Client: The target is a Bacillales (2Fe-2S) ferredoxin domain-containing protein: MDKHKAVPKVLTEEERQKKRALSKRLMSSMKQHVLVCNGGCCTIRGDSEAVLQSFKEAVELYDTENSIRVTATQCLSRCGDACSVVVYPEGAWYKHLKPEDIAAFVQEHLLKQNLKESHLSYLYEQGQFVSREAT

The starting minibinder has 77 residues: QNEAETSVEPYRKGGAVWARMRFTLTTGKVVDIEAPVFDTSASVRALREASENLDYDEKLELRRRFLAAVLAVRAAQ

Here is the predicted structure of the unmutated complex.
């Protein structure tokens, strides 16, 4: 049985320049980077796959200016906070976000650049992370 | 210069509010989308399918106009 070997796509210099220009546009539009813990404990305790999917869908629908990038990470070592979600450059570490919370979180907090205080566990302030848990 | 046009026709189906939308993009391409406007997942799937053959700027234009149409239909309810 012959296997048809795909030829790697070789980009012209013009194509490479277009890709570089697009990357610069996407990076310059980005105002927030959302990191969603997808490590083992957040997958089990926090339904992190569904949270991640909810973020991707909400950002795709509501973030028409491409200001929010969402990335799945390995374990962030905050398993008691599952599902753990981190937003930079603010340095905001959120706890216990569930899939049903995400559409409102994107619309009311991320796009408006407001903290969701009820789910905030840590915030980077003046050179260090400060606990923001109310209780 | 192509003039951008939007046609939005809301209707009810199975107890949900839907919209039948036609967008003429500034490039001249015509994109048709039908989606349940209060269902984020289904709306995103419809948008993705309609966007498959669009370039980056066309996708951005469509996303903006699609959201505007969805929000307008929601507000009219």
């Amino acid at each position: 049985m012959d296997k048809h070997k795909a030829v790697p796509k070789v980009l012209t210099e013009e194509e490479r320049q277009k890709k570089r220009a697009l990357s610069k546009r996407l990076m310059s539009s980005m105002k927030q980077h959302v990191l969603v813990c997808n490590g083992g404990c957040c997958t089990i305790r926090g339904d992190s796959e569904a949270v991640l999917q909810s973020f991707k869908e909400a950002v795709e629908l509501y973030d028409t200016e491409n200001s929010i990038r969402v990335t799945a990470t390995q374990c962030l070592s905050r398993c008691g906070d599952a599902c753990s979600v981190v937003v930079y450059p603010e340095g905001a570490w959120y706890k216990h976000l569930k899939p049903e919370d995400i559409a409102a979180f994107v619309q009311e907090h991320l796009l408006k650049q407001n903290l969701k205080e009820s789910h905030l566990s840590y915030l980077y302030e003046q050179g260090q992370f400060v606990s923001r848990e109310a209780t | 210069q192509n003039e951008a046009e939007t046609s939005v026709e809301p209707y009810r189906k199975g107890g949900a509010v839907w919209a039948r939308m036609r967008f003429t993009l500034t490039t001249g391409k015509v994109v048709d989308i039908e989606a349940p406007v209060f269902d984020t997942s289904a709306s995103v799937r419809a948008l993705r399918e309609a966007s498959e053959n669009l370039d980056y700027d066309e996708k951005l234009e469509l996303r903006r106009r699609f959201l505007a149409a969805v929000l307008a239909v929601r507000a009219a309810q």

Where do they meet?

Consultant: Both binder helices meet the target's Glu57 to Asn66 stretch, and the second also reaches target Leu22, Arg25 and Leu26. All structures and outcomes here are computed predictions, untested by experiment.

Client: Binder Leu67, in the second helix, rests against target Leu61, Tyr62 and Thr64. What does p.Leu67Phe do?

Consultant: It ranks worse. Phenylalanine contacts target Glu60 and Leu61 instead, and binder Arg48 loses its salt bridge to Glu60. The ring probably fits this spot poorly.

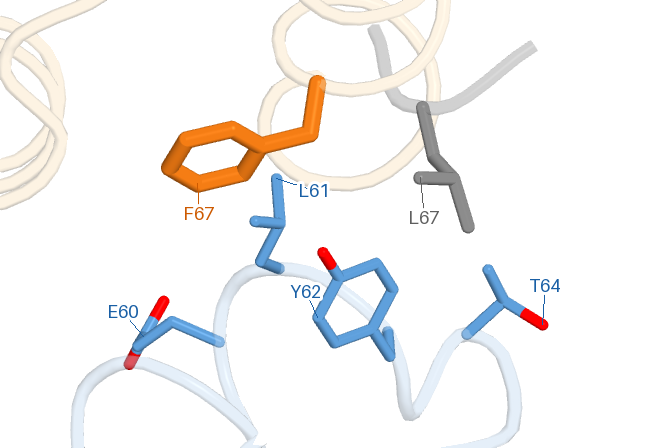
Binder p.Leu67Phe beside target Glu60, Leu61, Tyr62 and Thr64, with the old side chain gray, the new orange and the target blue. In every panel, a dashed line is a polar contact in that particular model; only those that persist from model to model count as bonds in the text.

Client: Take p.Leu47His, p.Tyr56Phe, p.Asp57Tyr and p.Arg64Tyr together. On the target, Leu47 grazes Glu60; Tyr56 touches Leu22, Arg25 and Leu26 and hydrogen-bonds to Asn66; Asp57 pairs with Arg25; and Arg64 meets Thr64 and Glu65.

Consultant: This variant ranks far worse, with no reliable binding arrangement. Removing salt-bridging charges and the tyrosine hydroxyl may explain it, though no substitution is isolated.

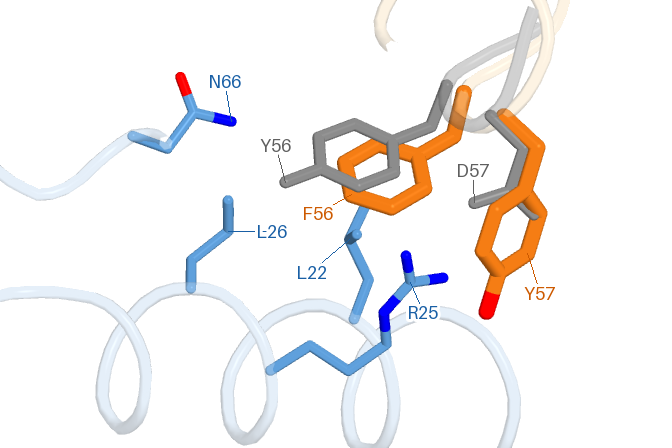
Binder p.Tyr56Phe and p.Asp57Tyr, overlaid on the earlier pose, with target Leu22, Arg25, Leu26 and Asn66.

Client: And p.Leu67Asn, at the leucine against target Leu61, Tyr62 and Thr64?

Consultant: Predicted binding is greatly reduced, and the binder's placement becomes uncertain. Together with the phenylalanine result, this suggests the patch needs both leucine's hydrophobicity and its shape.

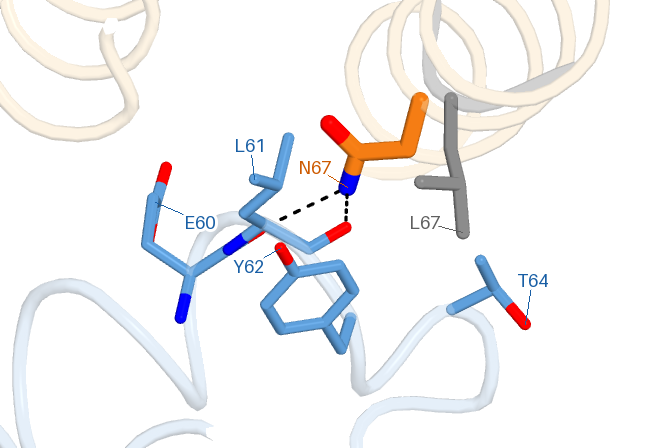
Binder p.Leu67Asn with target Glu60, Leu61, Tyr62 and Thr64.

Client: What about p.Asp32Pro, in the third strand, where aspartate has no lasting target contact?

Consultant: Predicted binding is essentially unchanged. Proline also stays clear of the target.

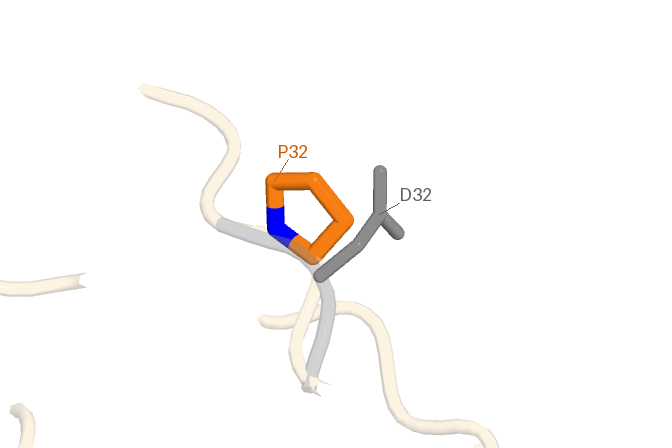
Binder p.Asp32Pro, with no target residue nearby.

Client: Ser41, in the binder's first helix, hydrogen-bonds to target Glu57. How does p.Ser41Tyr fare?

Consultant: It is expected to hurt. Tyrosine leans against Glu57 without the hydrogen bond, probably because its hydroxyl sits too far out.

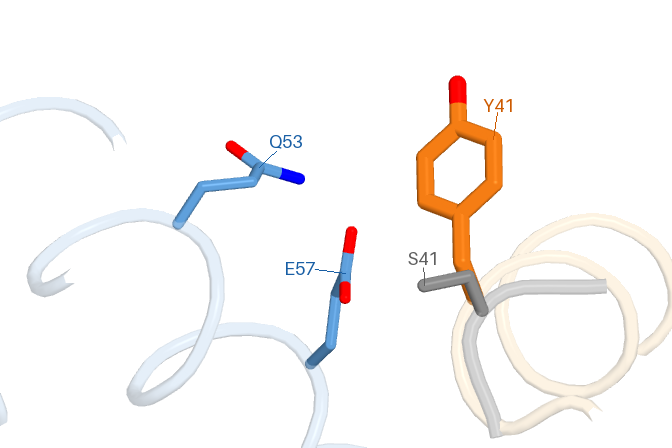
Binder p.Ser41Tyr with target Gln53 and Glu57.

Client: Consider p.Tyr11Ile, p.Asp39Ser, p.Arg63Lys and p.Leu71Glu. Only Arg63 has steady contacts, hydrogen-bonding to target Asn66 and the backbone of Val59, Glu60 and Asp63, and touching Thr64.

Consultant: The variant ranks about level, so the starting design remains the current lead. Lysine keeps those contacts and also lies against Glu60, while binder Arg64 gains a hydrogen bond to target Thr64's backbone. Either positive side chain seems to suit these backbone carbonyls.

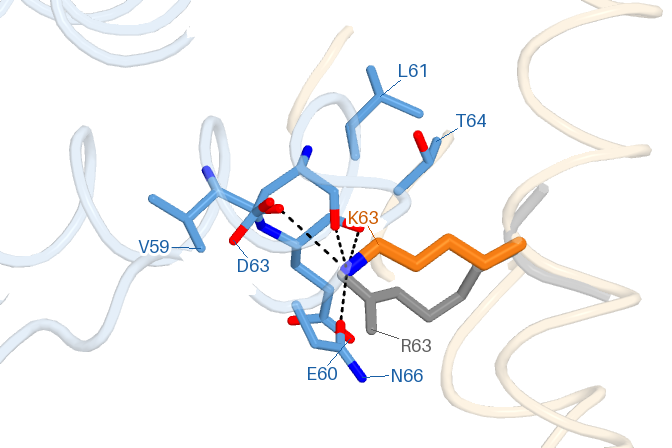
Binder p.Arg63Lys with target Val59, Glu60, Leu61, Asp63, Thr64 and Asn66.

Client: Suppose p.Arg63Lys, at that backbone-binding arginine, comes with p.Glu3Pro and p.Val31Ala, both outside the interface?

Consultant: That ranks better, and all three enter the current lead. The contact changes match the previous variant's, and Pro3 and Ala31 stay off the target, so contacts don't explain the gain.

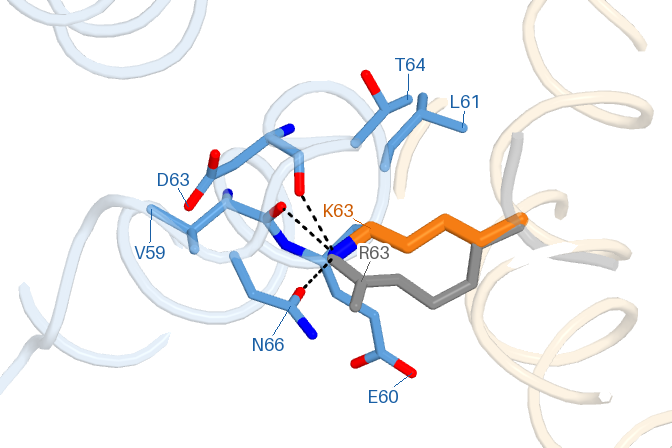
Binder p.Arg63Lys in this combination, with target Val59, Glu60, Leu61, Asp63, Thr64 and Asn66.

Client: How about p.Ser7Ala, p.Ser43Leu, p.Glu52Arg and p.Arg65Met? None of the old residues holds a target contact.

Consultant: The set is superior by the score and joins the current lead. Only Leu43, in the first helix, reaches the target, at Leu61. That hydrophobic pairing may contribute, though it isn't isolated. Meanwhile binder Thr40 eases off Leu61, and Lys63 loses its bond to target Asn66.

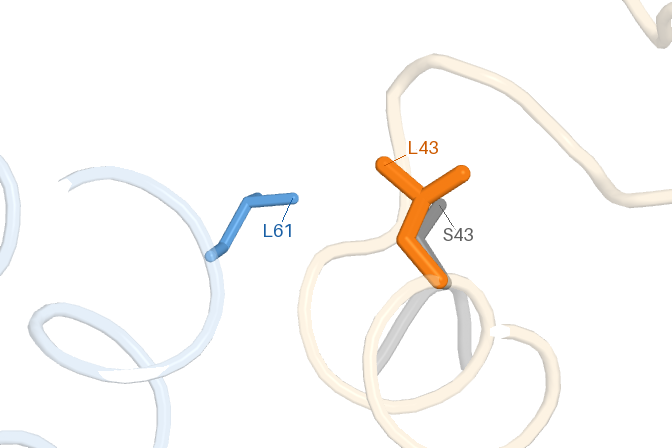
Binder p.Ser43Leu with target Leu61.

Client: Take p.Arg48Glu, p.Tyr56Glu, p.Leu60Val and p.Leu67Phe. On the target, Arg48 pairs with Glu60; Tyr56 meets Leu22, Arg25, Leu26 and Asn66; Leu60 skims Arg25, Thr64 and Asn66; and Leu67 covers Leu61, Tyr62 and Thr64.

Consultant: They rank far worse, and no dependable complex emerges. Glu48 would plausibly repel target Glu60, and Glu56 would put charge against leucines, but the blame can't be divided.

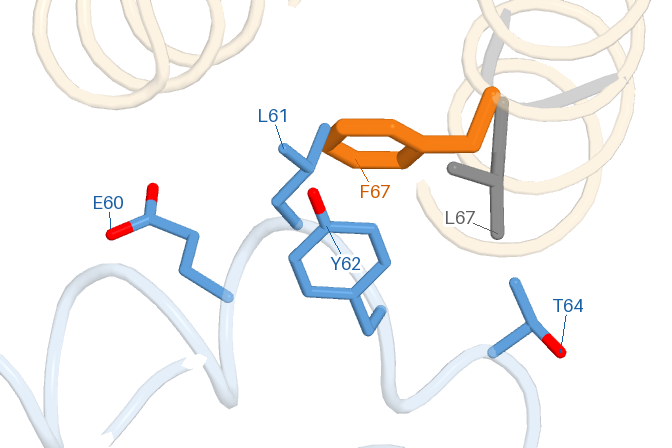
Binder p.Leu67Phe, overlaid on the earlier pose, with target Glu60, Leu61, Tyr62 and Thr64.

Client: Binder Thr40, in the first helix, now only brushes target Glu57, Leu61 and Tyr62. What of p.Thr40Ile?

Consultant: Predicted binding is improved, making this the current lead. Isoleucine settles against those same residues. It keeps threonine's branching but is larger and nonpolar, which likely suits the leucine and tyrosine surface.

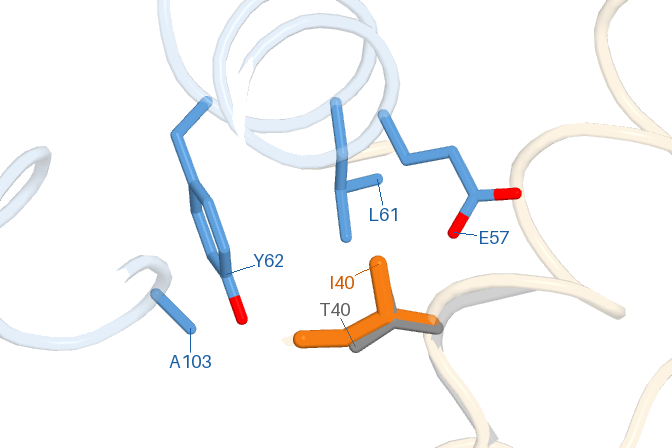
Binder p.Thr40Ile with target Glu57, Leu61, Tyr62 and Ala103.

Client: And p.Arg48Gln, p.Tyr56Lys, p.Asp57Tyr and p.Arg74Val? Arg48 and Asp57 form salt bridges with target Glu60 and Arg25, Tyr56 sits at the target's Leu22 patch, and Arg74 hydrogen-bonds to target Tyr62.

Consultant: The variant is far inferior by the score. Gln48 manages a hydrogen bond to Glu60, but the other new residues lose hold of the target. Giving up the charge pairs and the aromatic contact together is the likely cost.

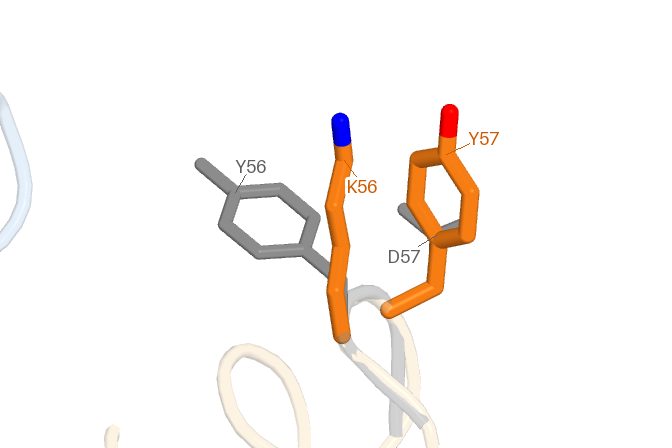
Binder p.Tyr56Lys and p.Asp57Tyr, with the old binder overlaid on the new pose and no target residue nearby.

Client: What does p.Ala19Gly do, in the second strand, away from the target?

Consultant: The ranking hardly moves. Glycine makes no contact either, and the current lead stays.

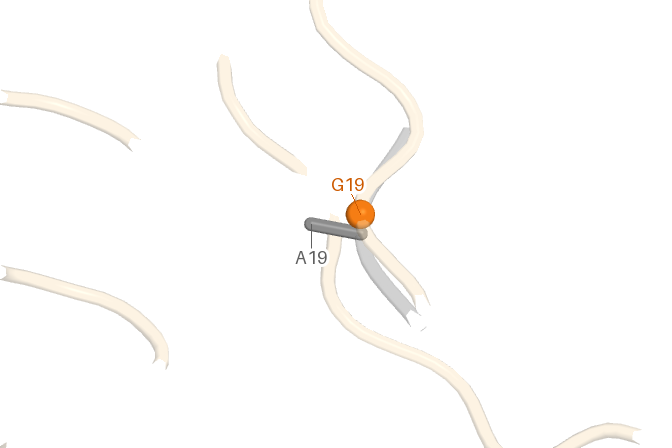
Binder p.Ala19Gly, with no target residue nearby.

Client: Binder Leu47, in the first helix, just grazes target Glu60. And with p.Leu47Phe?

Consultant: It ranks about the same and isn't kept. The ring also only grazes Glu60, apparently adding little, and binder Arg64 loses its backbone bond to target Thr64.

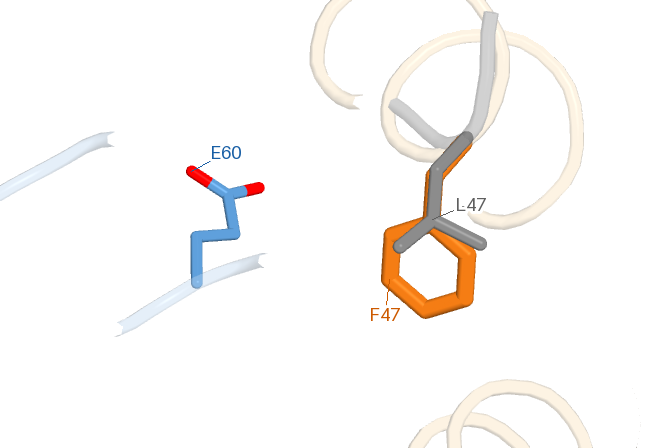
Binder p.Leu47Phe with target Glu60.

Client: What about p.Ala69Pro, at a second-helix position without target contacts?

Consultant: Predicted binding is about unchanged, although proline often strains helices, and it isn't adopted. Pro69 stays off the target. Binder Lys63 trades its bond to target Val59 for Asn66, and Arg64 loses its backbone bond.

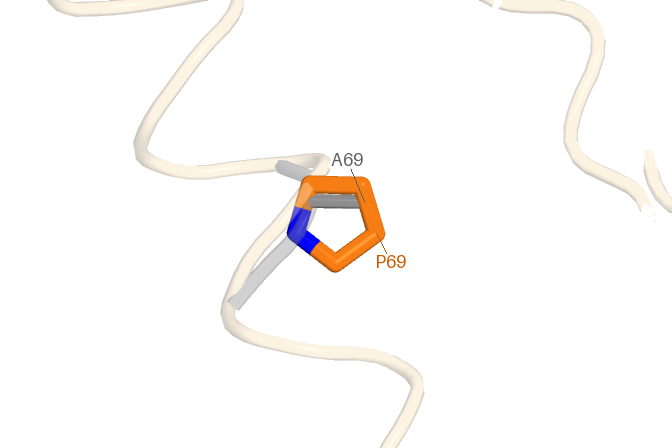
Binder p.Ala69Pro, with no target residue nearby.

Client: And p.Ser41Thr, at the serine that hydrogen-bonds to target Glu57?

Consultant: It is roughly equal by the score, so serine stays. Threonine keeps the bond and also nestles against Glu57. Given the tyrosine result, a hydroxyl near the backbone seems to be what counts.

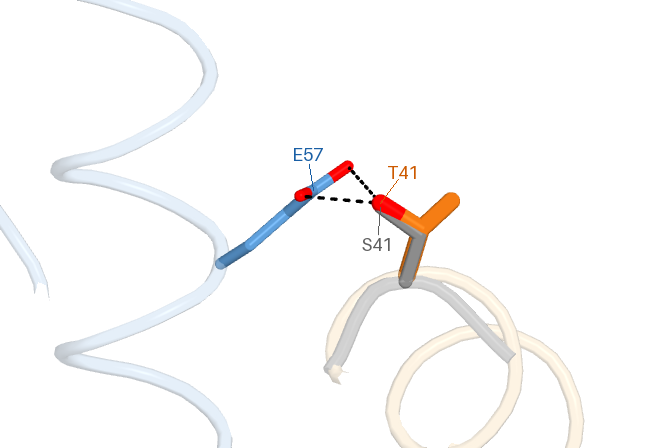
Binder p.Ser41Thr with target Glu57.

Client: Consider p.Arg48Asn, p.Lys63Ser, p.Leu67Gln and p.Arg74Lys. On the target, the old residues engage Glu60, the backbone around Asp63, the Leu61 patch and Tyr62, respectively.

Consultant: Together they are expected to hurt badly, and the binder has no well-defined position. Asn48 and Ser63 are shorter and uncharged, and Gln67 is polar, so several anchors probably fail at once.

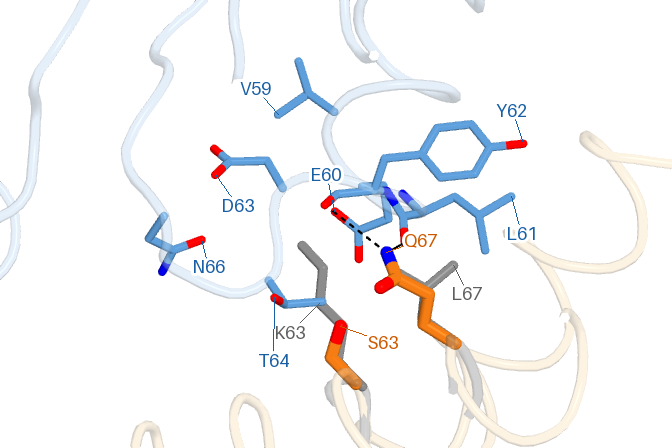
Binder p.Lys63Ser and p.Leu67Gln with target Val59 through Asn66.

Client: How do p.Leu43Gln, p.Glu49Lys and p.Lys63Arg fare? Leu43 touches target Leu61, Glu49 has no steady contact, and Lys63 meets target Val59, Glu60, Asp63 and Thr64.

Consultant: They rank far worse. Gln43 scarcely reaches Leu61, Lys49 stays off the target, and Arg63 swaps Val59 for Asn66. Binder Ile40, Leu67 and Arg74 lose contact with target Glu57, Thr64 and Tyr62, respectively. Since arginine served at 63 before, the loss of Leu43 is a plausible but unproven cause.

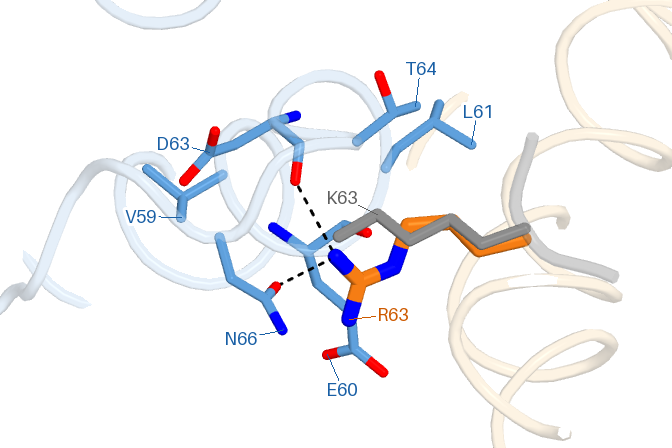
Binder p.Lys63Arg with target Val59, Glu60, Leu61, Asp63, Thr64 and Asn66.

Client: Which design is best overall?

Consultant: The one carrying p.Glu3Pro, p.Ser7Ala, p.Val31Ala, p.Thr40Ile, p.Ser43Leu, p.Glu52Arg, p.Arg63Lys and p.Arg65Met. It ranks far better than the start and has a confidently predicted interface. Its sequence is: QNPAETAVEPYRKGGAVWARMRFTLTTGKVADIEAPVFDISALVRALREASRNLDYDEKLELKRMFLAAVLAVRAAQ

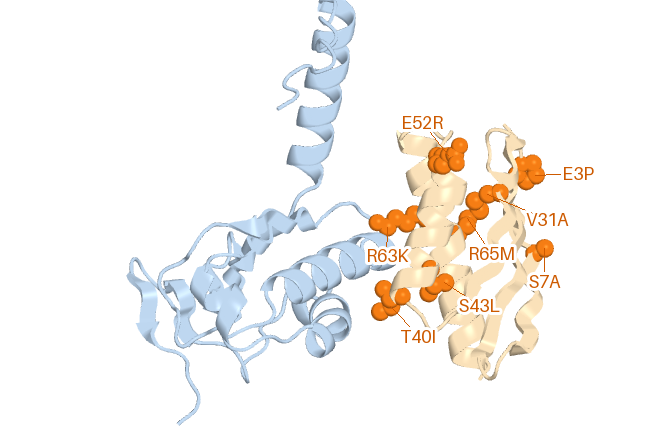
The final complex, with the target pale blue, the binder pale orange and the changed side chains as orange spheres.

Client: So what does this target want?

Consultant: The predictions favor hydrophobic cover around target Leu61 and Tyr62, from binder Ile40, Leu43, Phe66 and Leu67, with Val44 alongside. Single substitutions support isoleucine at 40, leucine at 67, and serine or threonine at 41 facing target Glu57.

Less directly, they favor keeping the binder's charge pairs: Arg48 with target Glu60, Asp57 with target Arg25, and Arg64 with target Glu65. The same goes for Tyr56 against target Leu22 and Leu26, Arg74 at target Tyr62, and lysine or arginine at 63 for the target backbone. They disfavor a polar residue or phenylalanine at 67, tyrosine at 41, and removing several of these anchors together.